# Substitutions in a nanobody against ribosomal protein uL22

The target was large ribosomal subunit protein uL22 from Katanobacteria.

Target sequence: MNEATVLGKYIRISPTKLGRSADLIRGIKVTEAKRRLEFAGNKSAEILLKRVNDGVSNAKNKGLKEENLLVKEVLIGPGPSAKRIRAGAQGRAKRILKKTSQLFIRLEELT

Starting nanobody, numbered sequentially: QVQLQESGGGLVQPGGSLRLSCAASGTNVGRNAMGWYRQAPGKERELVASIIPSGNTYYAESVEGRFTISRDNVKNTLYLQMNSLKPEDTAMYYCRDYRRDSWGQGTQVTVSS

Structure prediction before any mutation:
């Protein structure tokens, strides 16, 4: 089985935003996926591109060739929500809920 | 050390059901991406289903609607419920922990009339 994977458990972006970027890259060659994410240029695409590059690095460590890789699986789910405490008006603590994502990418080499 | 032990395979008739189990030690099935793979004779090992810590799942098209991946975090065990089994489901089934790229030894499923 010629594949590489990445799991990010705590990605500080909402699953909905990350999902839009993930939709650009499912089922295509990694080299094209990277081009699409670079062209999109938003924060979500930038985050996803970083994780795709981590996957390519893992693949190269296994002797796989980047030009032969497909993005076979991109699975997104909710991560742990980060509760932020900051000073509110008149010195009171204020809670802010920050959504996070879990991101799983599986790259597979064409045979 | 990650150790994965599959069980629950066997011989069934077409249309039958089996539930595979993967008992894990040295890893936490609830904290890692986990998967079921299968390998039929003369074929490459292929992904059947994946689950990530959030509970989100993926299924190969050939098994979607018939197979269900799940886990019990207390027992640290991964499951594959296989319904409406077909002869083409005949294979050695493997449990995988993606974090350590660890595999079990497999359990045989044979679907034959």
């Amino acid at each position: 089985m010629n594949e590489a994977t990445v799991l990010g458990k705590y990605i500080r972006i909402s699953p909905t935003k990350l999902g839009r970027s993930a939709d650009l890259i499912r089922g295509i060659k990694v080299t094209e996926a990277k081009r699409r994410l670079e062209f999109a240029g938003n924060k979500s695409a930038e985050i996803l591109l970083k994780r795709v590059n981590d996957g390519v690095s893992n693949a190269k460590n296994k002797g796989l060739k980047e030009e032969n890789l497909l993005v076979k699986e991109v699975l997104i789910g909710p991560g742990p929500s980060a509760k932020r405490i900051r000073a509110g008006a008149q010195g009171r603590a204020k809670r802010i809920l920050k959504k996070t994502s879990q991101l799983f990418i599986r790259l597979e080499e064409l045979t | 050390q990650v150790q994965l032990q599959e069980s629950g395979g066997g011989l069934v008739q077409p249309g039958g059901s089996l539930r595979l189990s993967c008992a894990a030690s040295g890893t936490n099935v609830g904290r890692n991406a986990m998967g079921w793979y299968r390998q039929a004779p003369g074929k490459e090992r292929e992904l059947v289903a994946s689950i990530i810590p959030s509970g989100n799942t993926y299924y190969a098209e050939s098994v979607e609607g018939r197979f269900t991946i799940s886990r019990d975090n207390v027992k640290n065990t991964l499951y594959l419920q296989m319904n409406s089994l077909k002869p083409e489901d005949t294979a050695m089934y493997y449990c995988r922990d993606y974090r350590r790229d660890s595999w079990g030894q497999g359990t045989q499923v044979t679907v034959s009339s």

All structures and effects on binding described here were computed, not measured.

## The CDR loops and the target's strands

Round 1 combined A33V, S54T and D101E in the nanobody. A33 had packed against target F104, S54 had lain against target G77 and P78 with a backbone hydrogen bond to Q102, and D101 had formed a salt bridge with target K62. The predicted effect was strongly negative. No reliable pose emerged, and although each larger side chain might have crowded its site, none could be singled out.

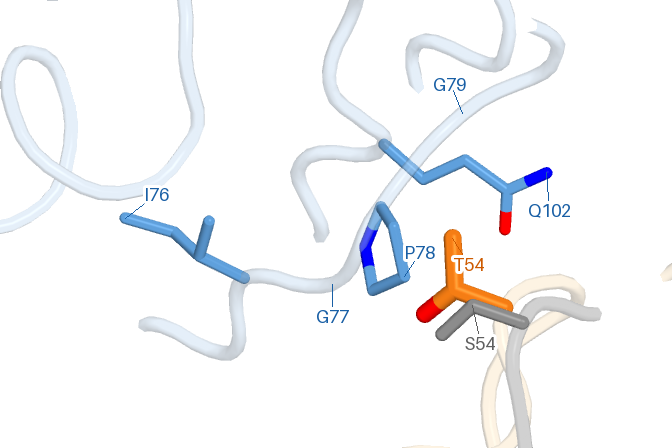
S54T on the parent's pose near target G77, P78 and Q102, with the old side chain gray, the new one orange and target residues blue. The close-ups each come from a single predicted structure, whose polar contacts are dashed; the text counts only contacts that most of the models share.

Round 2 paired I52L in CDR2 with R96K in CDR3. I52 had rested on target L75 and F104, while R96 had made a salt bridge with target E3, close to the like-charged K62. The pair was predicted to be very harmful, and the complex could not be modelled with confidence. Hydrophobicity and charge were both preserved, so side-chain shape probably mattered at one site or both.

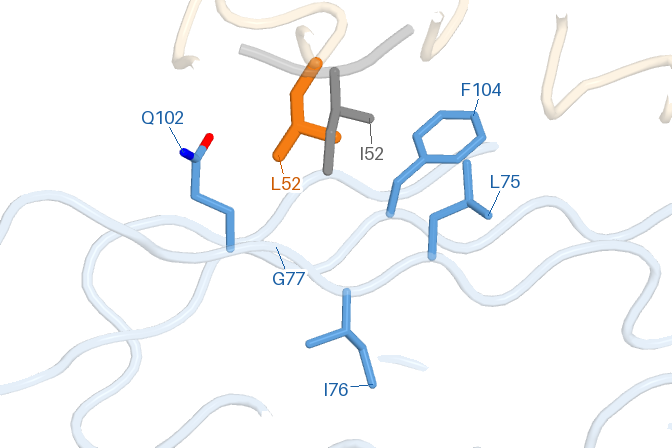
I52L beside target L75 and F104.

In round 3 the substitutions were N56R, Y98F and D101N. N56 had hydrogen-bonded to the backbone of target I76, Y98 had packed on target T5, F104 and R106, and D101 had paired with target K62. Their predicted effect was sharply negative, leaving no trustworthy pose. Neutralizing the aspartate or introducing a long arginine could have been responsible.

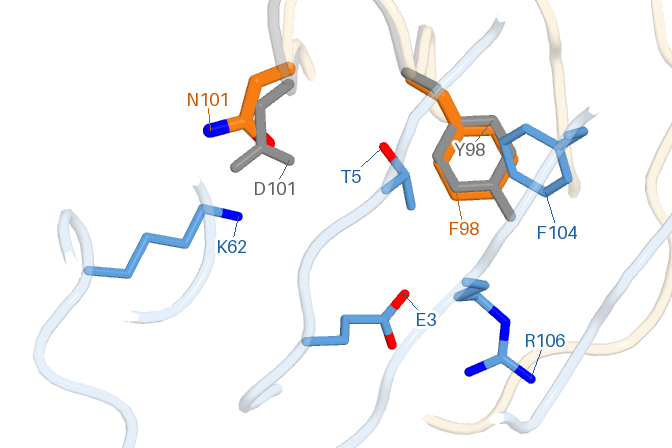
Y98F and D101N on the parent's pose, with target T5, K62, F104 and R106.

Round 4 introduced A33P, Y58D and Y98W. A33 and Y98 had both touched target F104, and Y58, in CDR2, had lain against target E73 and L75. This set was predicted to be highly harmful. Its placement was uncertain, but aspartate would have replaced an aromatic ring with a negative charge beside target E73. Proline could also have strained the backbone, and tryptophan might have been too large.

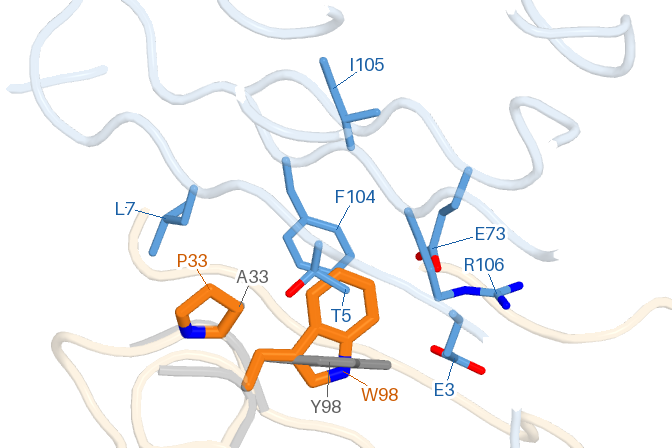
Y98W and A33P on the parent's pose, near target T5, F104 and R106.

Round 5 changed three CDR2 residues through I52L, T57V and Y58D. I52 and Y58 had both packed on target L75, which T57 had only grazed. The predicted effect was strongly negative, with no dependable pose. Disturbed packing around target L75 was a plausible cause, though the separate contributions remained unknown.

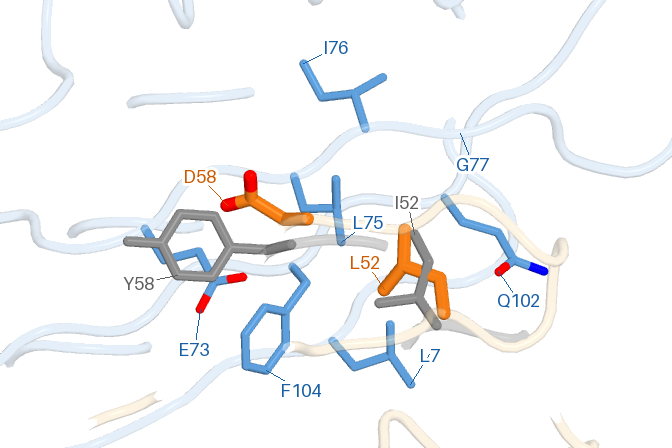
I52L and Y58D near target E73, L75 and F104.

Round 6 applied I52D and R96T, replacing the isoleucine on target L75 and F104 and the arginine paired with target E3. Together they were predicted to be very harmful. No convincing complex formed, perhaps because a charge now faced a hydrophobic patch, or because threonine could not make the salt bridge. The starting nanobody remained the parent sequence.

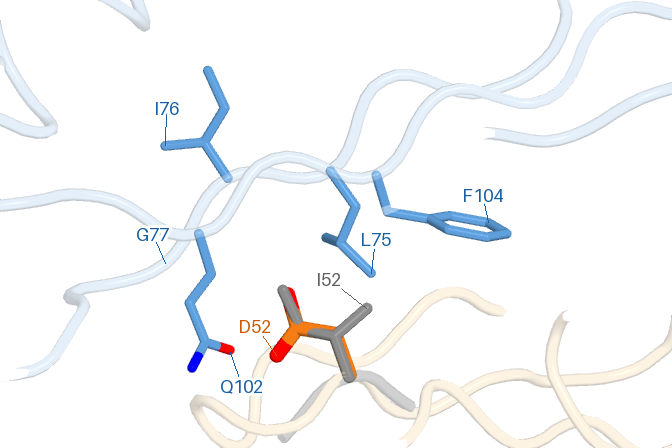
I52D on the parent's pose, beside target L75 and F104.

## The CDR2 turn and the CDR3 contacts

Round 7 joined G55K with N56Q in the CDR2 turn. G55 had made no lasting target contact, and N56 had bonded to the backbone of target I76. The predicted effect was positive, and this variant became the parent sequence. Q56 packed on target L75 and I76 in place of that hydrogen bond, and nanobody S54 gained packing on target Q102. K55 made no steady contact. The added packing may explain the gain, although an indirect effect of lysine could not be excluded.

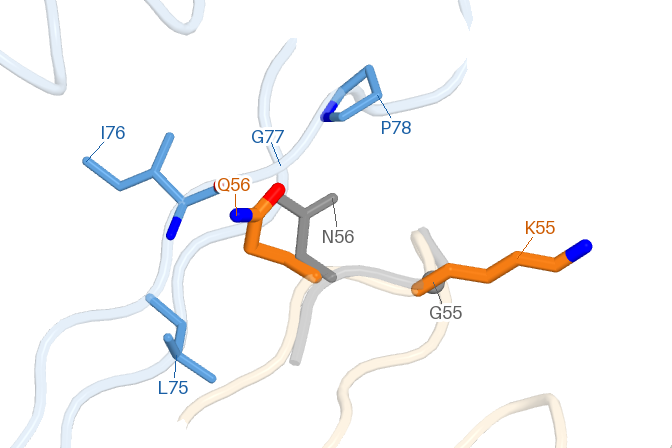
N56Q and G55K beside target L75, I76, G77 and P78.

Round 8 brought N28T, Q56T and Y98F. N28, in CDR1, had no persistent target contact, Q56 had touched target L75 and I76, and Y98 had covered target T5, F104 and R106. The combination was predicted to be helpful, and all three were carried forward. T56 both packed on target I76 and hydrogen-bonded to its backbone, as a short side chain bearing a methyl and a hydroxyl can. F98 kept the tyrosine's partners, suggesting that the ring was sufficient. T28 made no steady contact, and framework R45 lost its packing on target M1. The credit could not be divided among the substitutions.

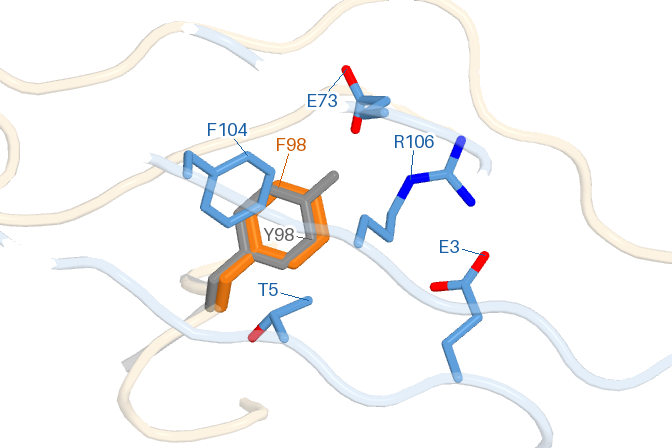
Y98F near target T5, F104 and R106.

Round 9 placed isoleucine at two sites, T56I and D101I. T56 had packed on and bonded to target I76, and D101 had supplied the salt bridge to target K62. The predicted effect was heavily negative, and the pose became unreliable. Isoleucine's side chain could provide neither polar interaction, so either loss might have contributed.

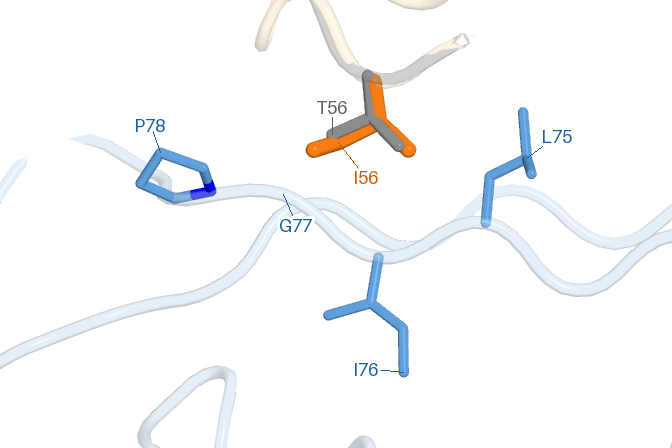
T56I on the parent's pose, near target L75 and I76.

## Around target E73, L75 and F104

Round 10 made a single substitution, S50T, at the base of CDR2, where serine had hydrogen-bonded to target E73. It was predicted to be helpful and entered the parent sequence. T50 retained the bond and also packed on target L75 and F104. Elsewhere, nanobody R96 gained packing on target E3 while Y37 lost it. Threonine's extra methyl probably filled space beside the hydrophobic patch without sacrificing the hydroxyl.

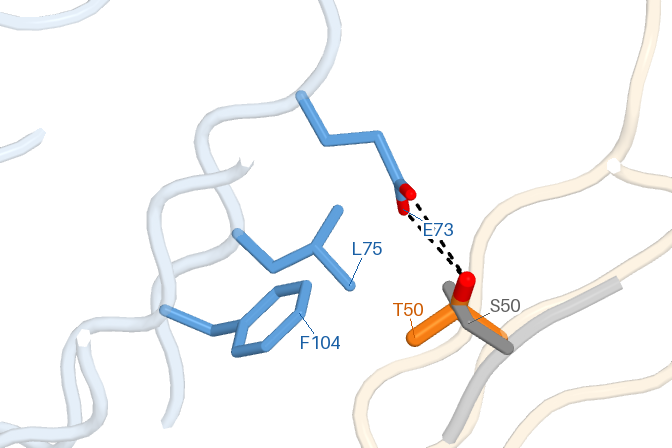
S50T with target E73, L75 and F104.

Round 11 combined T50S, Y58F and F98V. T50 and Y58 had both contacted target E73 and L75, and F98 had lain over target T5, F104 and R106. The predicted effect was strongly negative, and no pose could be trusted. Each substitution trimmed a side chain. The reversion presumably gave up threonine's packing, and valine may have been too small to replace the ring, while the cost of losing the Y58 hydroxyl was unresolved.

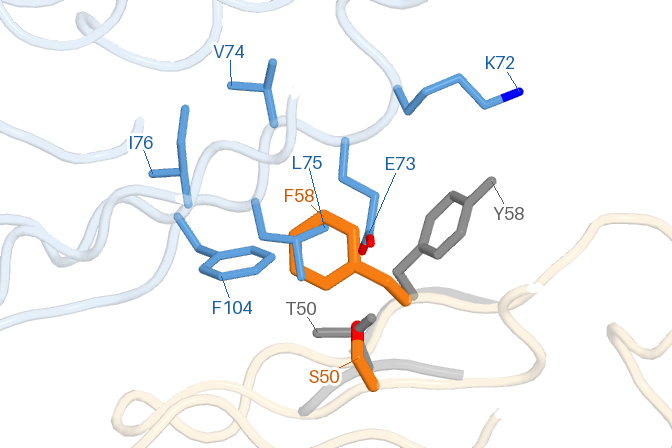
Y58F and T50S on the parent's pose, beside target E73, L75 and F104.

## The CDR3 charges and the CDR2 loop

Round 12 tested D101E alone, lengthening the side chain that had paired with target K62. It was predicted to be very harmful. E101 still formed the salt bridge, but nanobody R96 lost its packing on target E3 and no longer sat near K62. The longer acid may have rearranged this cluster of charges, although the contacts did not fully explain so large a penalty.

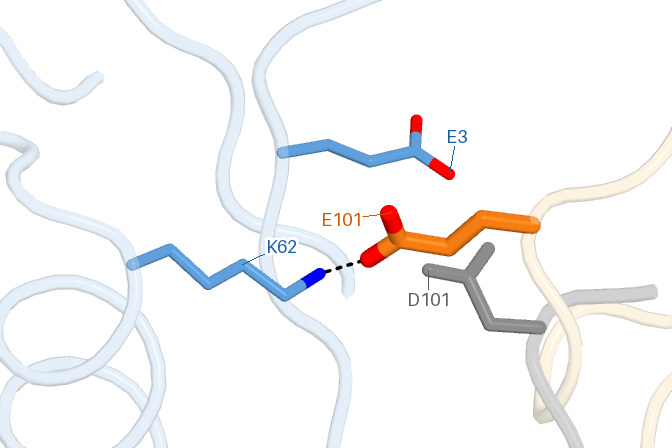
D101E with target E3 and K62.

In round 13, I52W replaced the isoleucine packed against target L75 and F104. The predicted effect was steeply negative, with no credible pose. Tryptophan was probably too bulky for a site that seemed closely fitted to isoleucine, consistent with the earlier results for variants carrying leucine or aspartate there.

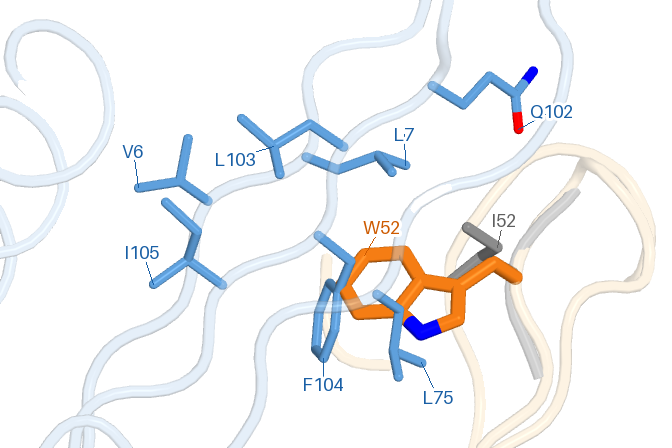
I52W on the parent's pose, near target L7, L75 and F104.

Round 14 introduced S54N. Serine had nestled against target G77, P78 and Q102, with a backbone hydrogen bond to Q102. The substitution was predicted to be highly harmful. N54 still touched target G77 and Q102, but it bonded to the backbone of P78 instead, and nanobody T56 lost both its hydrogen bond and its packing with target I76. The larger side chain seemed to have shifted the turn at its neighbor's expense.

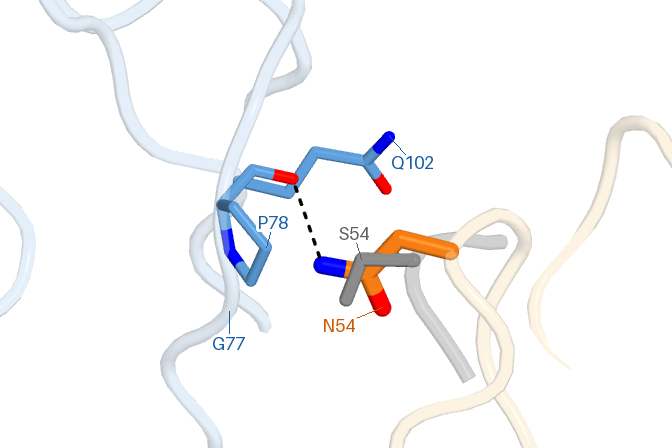
S54N beside target G77, P78 and Q102.

Round 15 made P53I, at a CDR2 proline that had packed on target L7. Its predicted effect was strongly negative. I53 touched target K9 and Q102 instead of L7. Nanobody S54 lost packing on target Q102, T56 shifted its packing from target I76 to L75, and Y37 took over from R96 in packing on target E3. Proline's rigid ring had probably held the loop in a shape that suited these contacts.

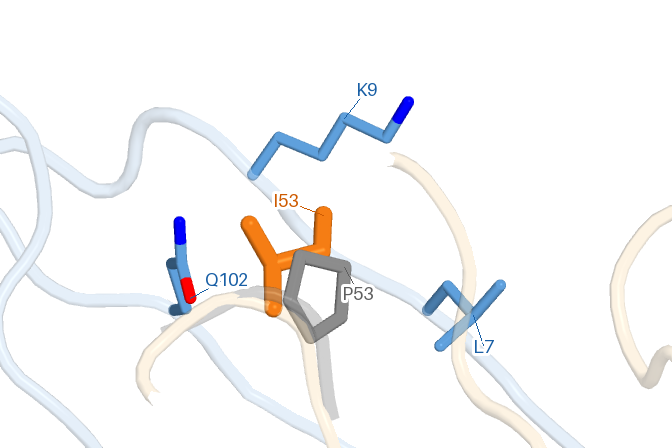
P53I with target L7, K9 and Q102.

Round 16 grouped T50S, S54Q and F98I. T50 had contacted target E73, L75 and F104, S54 had sat against target G77, P78 and Q102, and F98 had packed on target T5, F104 and R106. The set was predicted to be very harmful and gave no reliable pose. Likely causes included the lost methyl, a crowded turn and the missing aromatic ring, but they could not be separated.

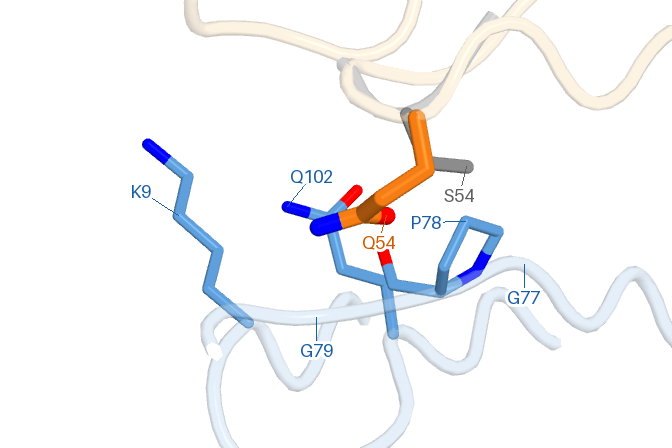
S54Q on the parent's pose, near target G77, P78 and Q102.

## What the predictions favored

The best design was the parent sequence from round 10, carrying N28T, S50T, G55K, N56T and Y98F. Its interface was modelled with confidence, and the predicted effect relative to the start was strongly positive.

Final nanobody: QVQLQESGGGLVQPGGSLRLSCAASGTTVGRNAMGWYRQAPGKERELVATIIPSKTTYYAESVEGRFTISRDNVKNTLYLQMNSLKPEDTAMYYCRDFRRDSWGQGTQVTVSS

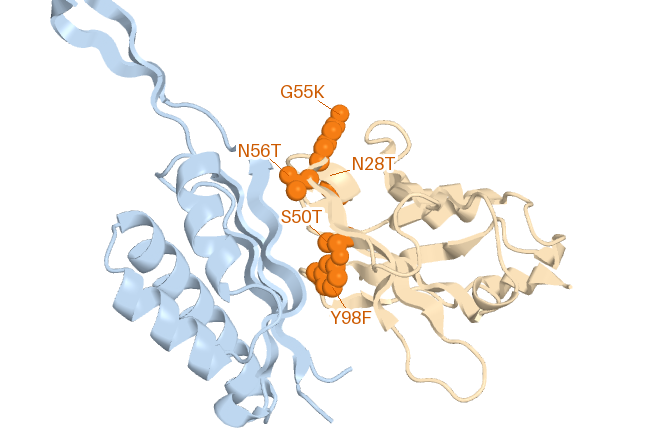
The final complex, with the target pale blue, the nanobody pale orange and side chains differing from the start shown as orange spheres.

The predictions favored closely fitted packing around target L75 and F104, supplied by nanobody A33, T50, I52, Y58 and F98. The clearest gain was threonine at position 50, which added packing while keeping the hydrogen bond to target E73. Isoleucine suited position 52, and positions 58 and 98 appeared to need aromatic rings, though those two were only changed alongside others.

In the CDR2 turn, the models favored proline at 53 against target L7, a small serine at 54 against target G77, P78 and Q102, and a polar side chain at 56 that could also pack on target I76. In CDR3, they favored keeping R96 opposite target E3 and a short aspartate at 101 opposite target K62. Nanobody R31, Y37, R45 and L47 completed the modelled interface but were never varied.

The predictions argued against extra bulk at 52 or 54, replacing the proline at 53 and lengthening the acid at 101, and less directly against acidic residues facing target L75 or removing the CDR3 charges. Chemical similarity was no guarantee, since even D101E, which kept its salt bridge, was predicted to weaken binding greatly.